The binder covered a patch of a Streptomyces nuclear transport factor 2 family protein where strands met neighbouring loops and the C-terminal tail, mixing acidic side chains with hydrophobic ones. The binder was an antibody Fv, numbered sequentially along each chain, and its residues are always marked heavy or light. All structures and binding changes here were computed, not observed.

Target sequence: MTDRHRIIVERYLEAWNATDAILRAKAVASAWDLSGIYNSSMGNAKGHDDLVGLIAGFRARFPGALFHLAGDIHNLDDIISVEWEILYPDCEAPAATGRDIIVVAANDRIQAVHSTFSGAINERVTDPGGQFR

Starting binder: VH: DVQLQESGPSLVKPSQTLSLTCSVTGDGLFIERLSWIRKFPGNRLEYMGYVMSNGYYNYNPSLKSRISITRDTSKNQYYLDLNSVTTEDTATYYCANRPYAYWGQGTLVTVSA VL: DIVLTQSPATLSVTPGNSVSLSCRASQSVNNYLHWYQQKSHESPRLLIKYADQSLSGIPSRFSGSGSGTDFTLSINSVETEDFGMYFCQQLDSNPVTFGGGTKLEIK

The predicted pose of the binder on its target:
């Protein structure tokens, strides 16, 4: 894995995890090409405005959950493959798991993401005893 | 790409606090949840608890009154404090990420008078 | 707490033969079960995640199966580097728990 691919993946994750609308728009613009696309069973988007809306919908559907890496980053040229989980902080079982194929444009911005979910989306089960600091 | 390493004392006296540090190094992988696990003599593993990047934490109920797991994001370090130790707390202590693909090498802590 | 019972406690095998290790949970853990190898003086090594999912860098001779309460780790054509302890771990509910382990040793 190179610094180039790591940075692209970090910007990608930052866009999904942004909870503030202004930060989300900035993160999408930083990560994605102007004509970038996202395809999954959760929805499809093209362009920054659509991407921001899709991510906002994700945040509303999974309030408080985090989208994070569940394995190493693999790459060949401008194709990046990452395994991911959606995890509520207070749960041991993930809400969802899957794999993304990320296609990178020449400007190091994301041209396309094709996302595949692995298995069912799980109900949130709150673990008693946990706290925020 | 990511490396975890435990550090701290190898010998602690009964009734004292056991304090360990987990240092995270490597090529930019993000640690979202950091856990502490210990292995007793006789190969029994016990999950101790975790802390999240957003500050959320949760502990094994068996340790809840004695344990604290914290982090310092500026140093990329995580800490375990276990109060009021006894000889029963003698174990090898590990830190590990979620989904448990990266573990530290472990540090043996002996509790003895 | 969910109890994970691993059997057998010790399994002796001649290199080249295949083996199966069992992990039984006291209640359903769905597919939220991981398998680890731990050799002497080493940290645990994740072999299989979520019952049957392989990981990069793990030899293909390791495979997992099962769901609910009954899980199996299979090692096809055991090699000399495979000897050591094997643990299962459930991640369905807090607290996370581990099985007591199976020692794989040379026959």
């Amino acid at each position: 894995m190179t610094d180039r691919h790591r940075i692209i993946v970090e910007r990608y994750l930052e866009a999904w995890n942004a909870t503030d609308a202004i930060l989300r728009a900035k993160a999408v613009a930083s990560a994605w090409d102007l004509s970038g696309i996202y395809n999954s069973s959760m929805g499809n988007a093209k362009g920054h405005d659509d991407l921001v809306g899709l991510i906002a919908g994700f945040r509303a559907r999974f309030p408080g959950a985090l989208f994070h890496l569940a394995g190493d980053i693999h790459n060949l040229d401008d194709i990046i493959s990452v395994e991911w989980e959606i995890l509520y902080p207070d749960c041991e079982a993930p809400a969802a798991t899957g794999r993304d194929i990320i296609v990178v444009a020449a400007n190091d911005r994301i041209q396309a993401v094709h996302s595949t979910f692995s298995g069912a989306i799980n109900e949130r089960v709150t673990d008693p005893g946990g706290q925020f600091r | 790409d990511v490396q975890l390493q435990e550090s701290g004392p190898s010998l602690v006296k009964p009734s004292q606090t056991l304090s360990l540090t987990c240092s995270v190094t490597g090529d930019g992988l993000f640690i979202e949840r950091l856990s502490w696990i210990r292995k007793f003599p006789g190969n029994r593993l016990e999950y101790m608890g975790y802390v999240m990047s957003n500050g959320y934490y949760n502990y094994n109920p068996s340790l809840k009154s004695r344990i604290s797991i914290t982090r310092d994001t500026s140093k990329n370090q995580y800490y375990l404090d276990l109060n009021s130790v006894t000889t029963e707390d003698t174990a090898t202590y590990y830190c590990a990420n979620r989904p448990y693909a990266y573990w530290g090498q472990g540090t043996l802590v002996t509790v003895s008078a | 707490d969910i109890v994970l019972t691993q059997s057998p406690a010790t399994l002796s095998v001649t290199p080249g033969n295949s083996v199966s290790l069992s992990c039984r949970a006291s209640q359903s853990v769905n597919n939220y079960l991981h398998w680890y190898q731990q050799k002497s003086h080493e940290s645990p090594r994740l072999l299989i995640k979520y019952a049957d999912q392989s990981l990069s860098g793990i030899p293909s001779r390791f495979s997992g199966s099962g769901s609910g309460t009954d899980f199996t780790l299979s090692i096809n054509s055991v090699e000399t580097e495979d000897f050591g302890m094997y643990f299962c771990q459930q991640l369905d509910s807090n607290p996370v728990t581990f099985g007591g382990g199976t020692k794989l040793e040379i026959k």

Each design was built from, and compared with, the best so far, called the parent.

The first design carried heavy Y56→L and heavy Y57→F, and the takeaway was that predicted binding held steady. Heavy Y56 had rested against target P89, D90 and G130 through F132, whereas leucine reached only P89. Phenylalanine exchanged heavy Y57's hydrogen bonds to target Q131, and its packing there and on R133, for contact with F132. This grip on the tail seemed negotiable, but the parent stayed.

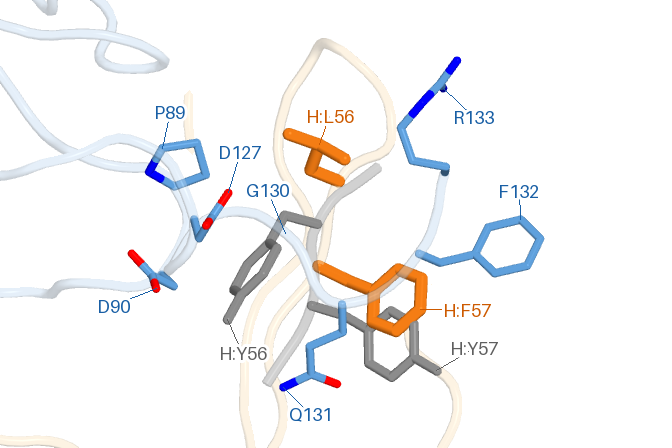
Heavy Y56→L and Y57→F near target P89, D90 and G130 through R133, with old side chains gray, new ones orange and target residues blue. In every panel, a dashed line is a polar contact in that particular model; only those that persist from model to model count as bonds in the text.

Carrying heavy G55→V, the binder was predicted to bind like the parent. Glycine had made a backbone hydrogen bond with target R133, while valine merely grazed F132, and neighbouring heavy Y57 lost its backbone bond to Q131. Again, loosening the tail cost nothing evident, and the parent was retained.

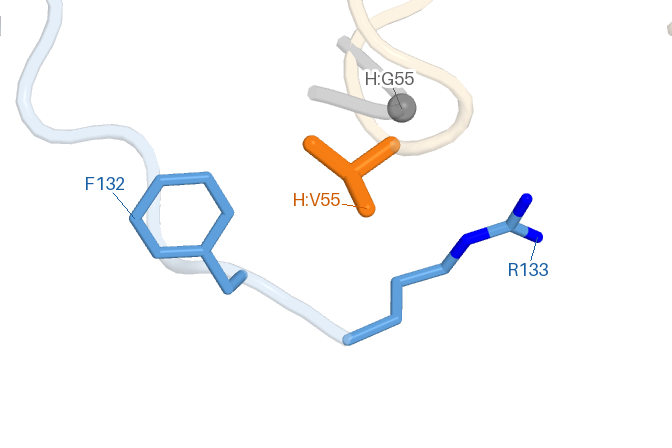
Heavy G55→V beside target F132 and R133.

For the design with heavy Y50→G and heavy N58→D, modelled binding was weaker than the parent's. Glycine gave up the tyrosine's hydrogen bond to the target P89 backbone. Aspartate touched target D90, where asparagine had made no lasting contact. Either the lost bond or the pairing of two acids could have been responsible.

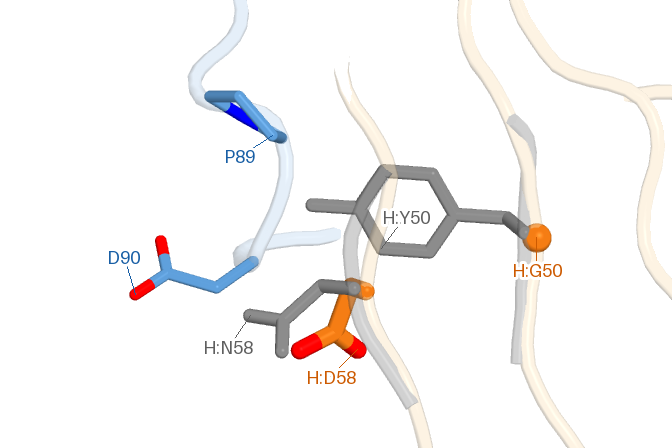
Heavy N58→D and Y50→G near target P89 and D90, with the parent laid onto the new pose.

The takeaway for light Y50→H was no real change in predicted binding. Tyrosine had hydrogen-bonded to target E85 and leaned on P94, and the shorter histidine kept neither contact. Those contacts appeared dispensable, though heavy F30 newly touching target D72 may have compensated. The parent stayed.

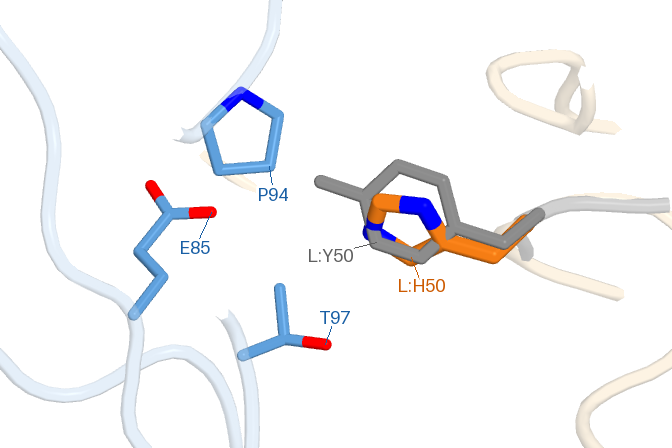
Light Y50→H near target E85, P94 and T97.

With heavy R98→Y and light Y50→F, the binder was predicted to bind far worse than the parent, and it could not be placed reliably on the target. Heavy R98 had formed salt bridges with target E85 and E92, bonded to the E92 backbone and lain against L87. Since light Y50 had already lost its hydrogen bond harmlessly, removing the arginine's charge was the likelier cause.

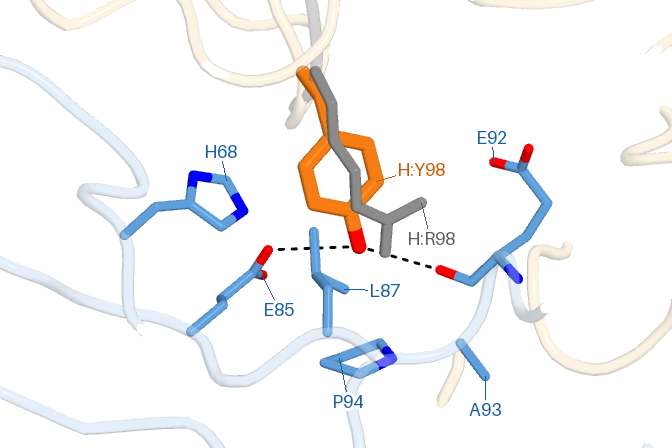
Heavy R98→Y among target H68, E85, L87 and E92.

When heavy Y57→G was paired with light K49→L, computed binding was weaker than the parent's. Glycine let go of target Q131 and R133, and heavy Y56 slipped off the tail too. Leucine lost light K49's salt bridge to target E83 and its hydrogen bond to the A70 backbone. The earlier tolerance of tail changes cast suspicion on the lysine's loss, although removing the heavy-chain ring altogether might also have mattered.

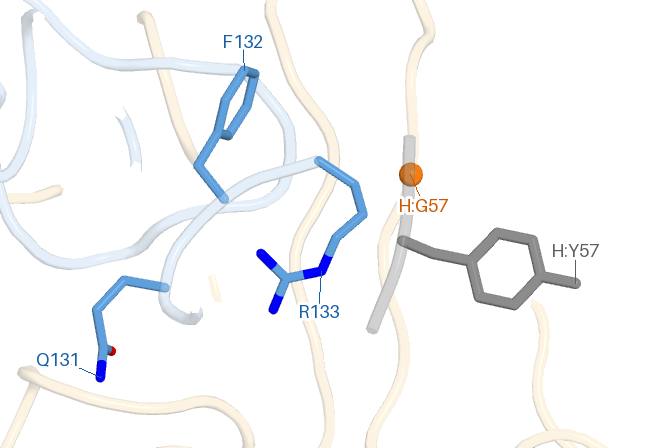
Heavy Y57→G beside target Q131, F132 and R133.

For heavy G28→W with heavy R33→L, the takeaway was a sharp deterioration in predicted binding, with no trustworthy pose. Heavy G28 had made no stable contact, but heavy R33 had paired with target E92, touched L87 and donated hydrogen bonds to the P89 and C91 backbone. Leucine could supply none of those polar interactions, a plausible explanation, though the bulky tryptophan was never tested separately.

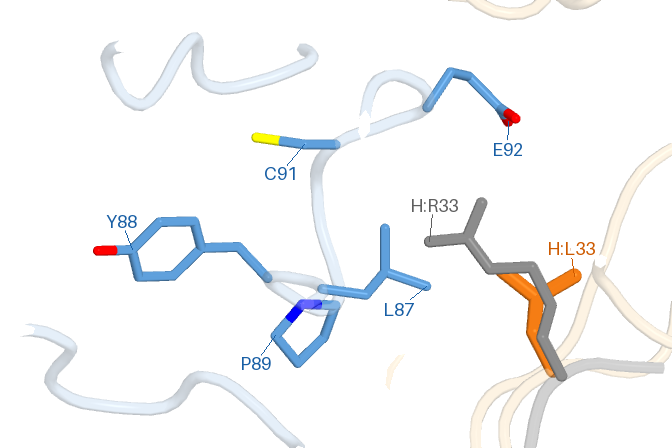
Heavy R33→L near target L87, P89, C91 and E92, with the variant laid onto the parent's pose.

Carrying heavy N58→S and heavy R98→W, the binder was expected to bind far worse than the parent, and its placement was again uncertain. Heavy N58 had had no steady contact to lose. Both designs with an aromatic ring replacing heavy R98 had thus fared badly, suggesting that the space between target E85 and E92 called for a flexible, positive side chain.

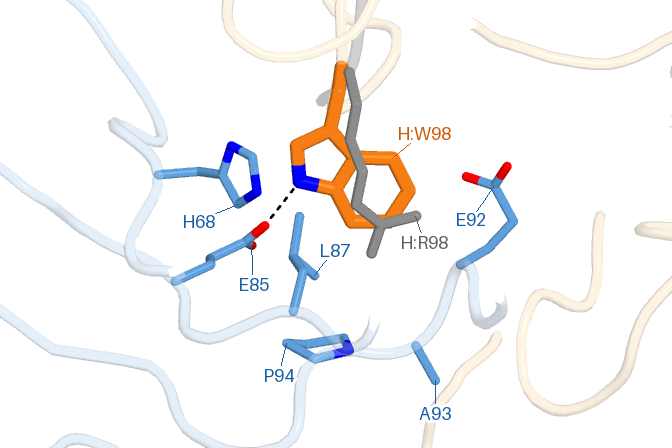
Heavy R98→W among target H68, E85, L87 and E92.

In the design with heavy F30→L and light Y32→F, predicted binding was stronger than the parent's. Leucine settled against target L69, where phenylalanine had found no regular partner. Light F32 kept the tyrosine's packing on target A93 and P94, nonpolar neighbours with little use for a hydroxyl. The new leucine contact may have helped, but credit could not be divided, and both substitutions entered the new parent.

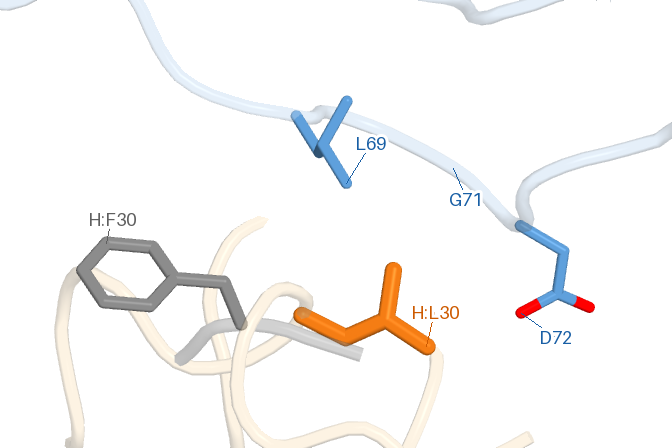
Heavy F30→L near target L69, G71 and D72, with the previous parent laid onto the new pose.

The takeaway for heavy P99→Y with light Y50→A was that modelled binding fell steeply, leaving no dependable pose. Proline had sat against target A70, and a tyrosine may have crowded that spot or altered the loop's shape. Alanine removed the ring that touched target E85, P94 and T97. Histidine's earlier tolerance there pointed toward the proline's loss, without clearing the much smaller alanine.

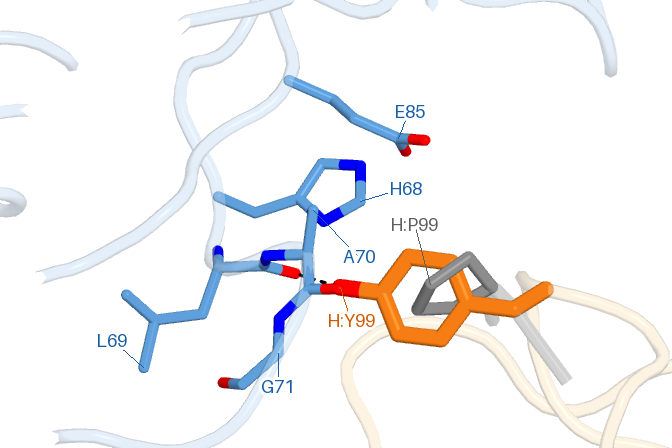
Heavy P99→Y near target H68, L69, A70 and E85.

With heavy R33→V and heavy Y100→H, the binder was predicted to bind far worse than the parent. Valine touched target H68 and L87 but lost the E92 salt bridge and the backbone bonds to Y88, P89 and C91. Histidine gave up only heavy Y100's glancing contact with target E92. Together with the leucine result, this suggested that hydrophobic packing could not replace heavy R33's polar network.

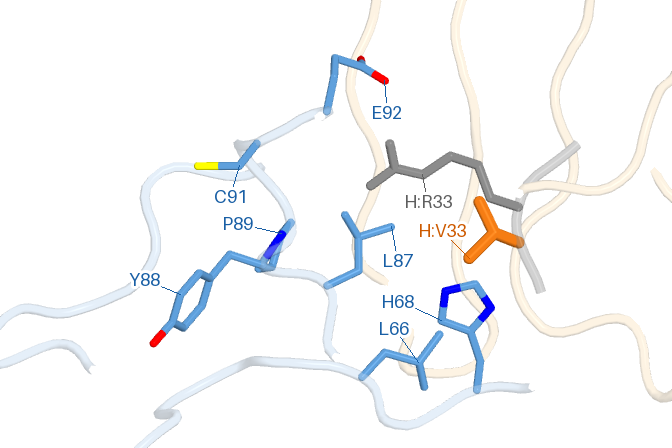
Heavy R33→V among target H68, L87, Y88, P89, C91 and E92.

For light N94→F alone, computed binding was stronger than the parent's. Asparagine had only brushed target D90 and E92, whereas the ring packed against E92 and D127, and heavy N58 gained a hydrogen bond to the target P128 backbone. Even acidic residues have carbon surfaces to pack against, and phenylalanine probably filled space beside them. This design became the parent.

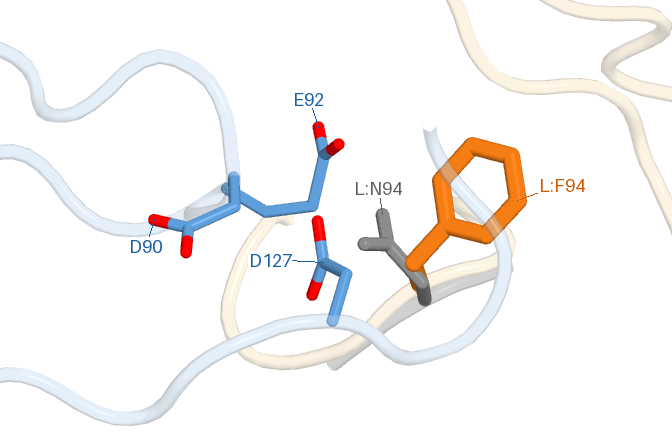
Light N94→F near target D90, E92 and D127.

The takeaway for heavy L29→E with light V96→K was a large drop in predicted binding. Leucine had nestled among target R6, V9, E10 and L69. Glutamate traded that packing for a salt bridge to R6, while sitting near the like-charged E10. Lysine kept valine's contact with target E92 and added a salt bridge. The new ion pairs perhaps failed to repay the lost packing and the cost of burying charges.

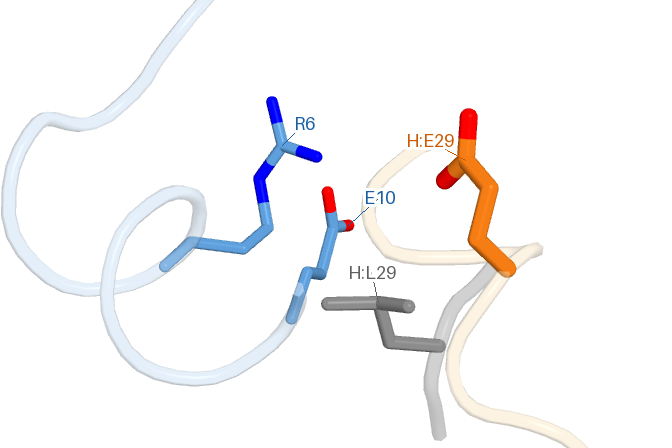
Heavy L29→E near target R6 and E10, with the parent laid onto the new pose.

Carrying heavy D27→N and heavy G28→L, the binder was predicted to bind better than the parent. Asparagine kept aspartate's contact with target M1 and also reached R6. Leucine, like the glycine before it, made no persistent contact. These small changes did not clearly explain the gain, and both substitutions were kept.

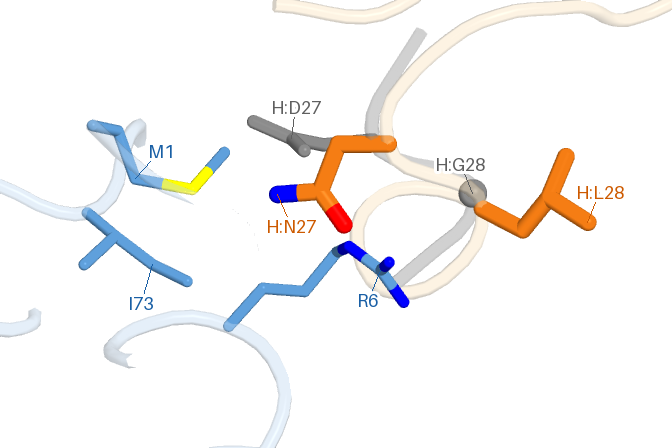
Heavy D27→N and G28→L near target M1, R6 and I73.

That design was the overall best, combining heavy D27→N, G28→L and F30→L with light Y32→F and N94→F. It had a confidently modelled interface and was predicted to bind far better than the starting binder.

Final binder: VH: DVQLQESGPSLVKPSQTLSLTCSVTGNLLLIERLSWIRKFPGNRLEYMGYVMSNGYYNYNPSLKSRISITRDTSKNQYYLDLNSVTTEDTATYYCANRPYAYWGQGTLVTVSA VL: DIVLTQSPATLSVTPGNSVSLSCRASQSVNNFLHWYQQKSHESPRLLIKYADQSLSGIPSRFSGSGSGTDFTLSINSVETEDFGMYFCQQLDSFPVTFGGGTKLEIK

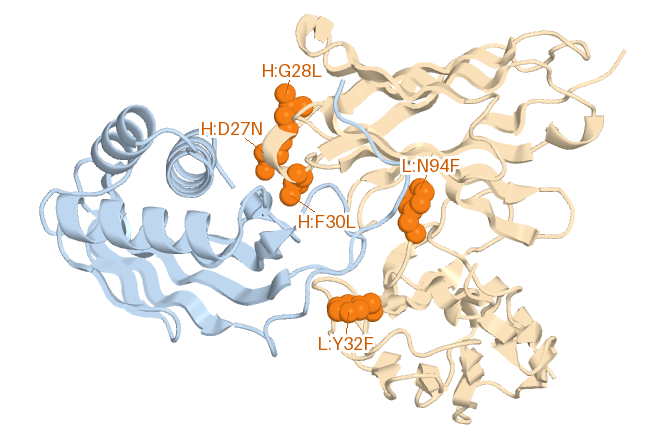
The whole final complex, with the target pale blue, the binder pale orange and side chains differing from the start shown as orange spheres.

The predictions favored a positively charged core: arginines at heavy 33 and 98 facing target E92, E85 and the nearby backbone, and probably lysine at light 49 facing E83. Around it they favored close nonpolar packing, with leucines at heavy 29 and 30 near target L69, proline at heavy 99 against A70, and phenylalanines at light 32 and 94, the last being the only gain isolated by a single substitution. Tyrosine at heavy 50 looked worth keeping, while heavy 55 through 57 and light 50 tolerated moderate changes. Though inferred from paired substitutions, the things to avoid were hydrophobic replacements for either arginine, bulk at heavy 99, shrinking interface tyrosines to glycine or alanine, an acid beside target D90, and charges in place of well-packed hydrophobic side chains.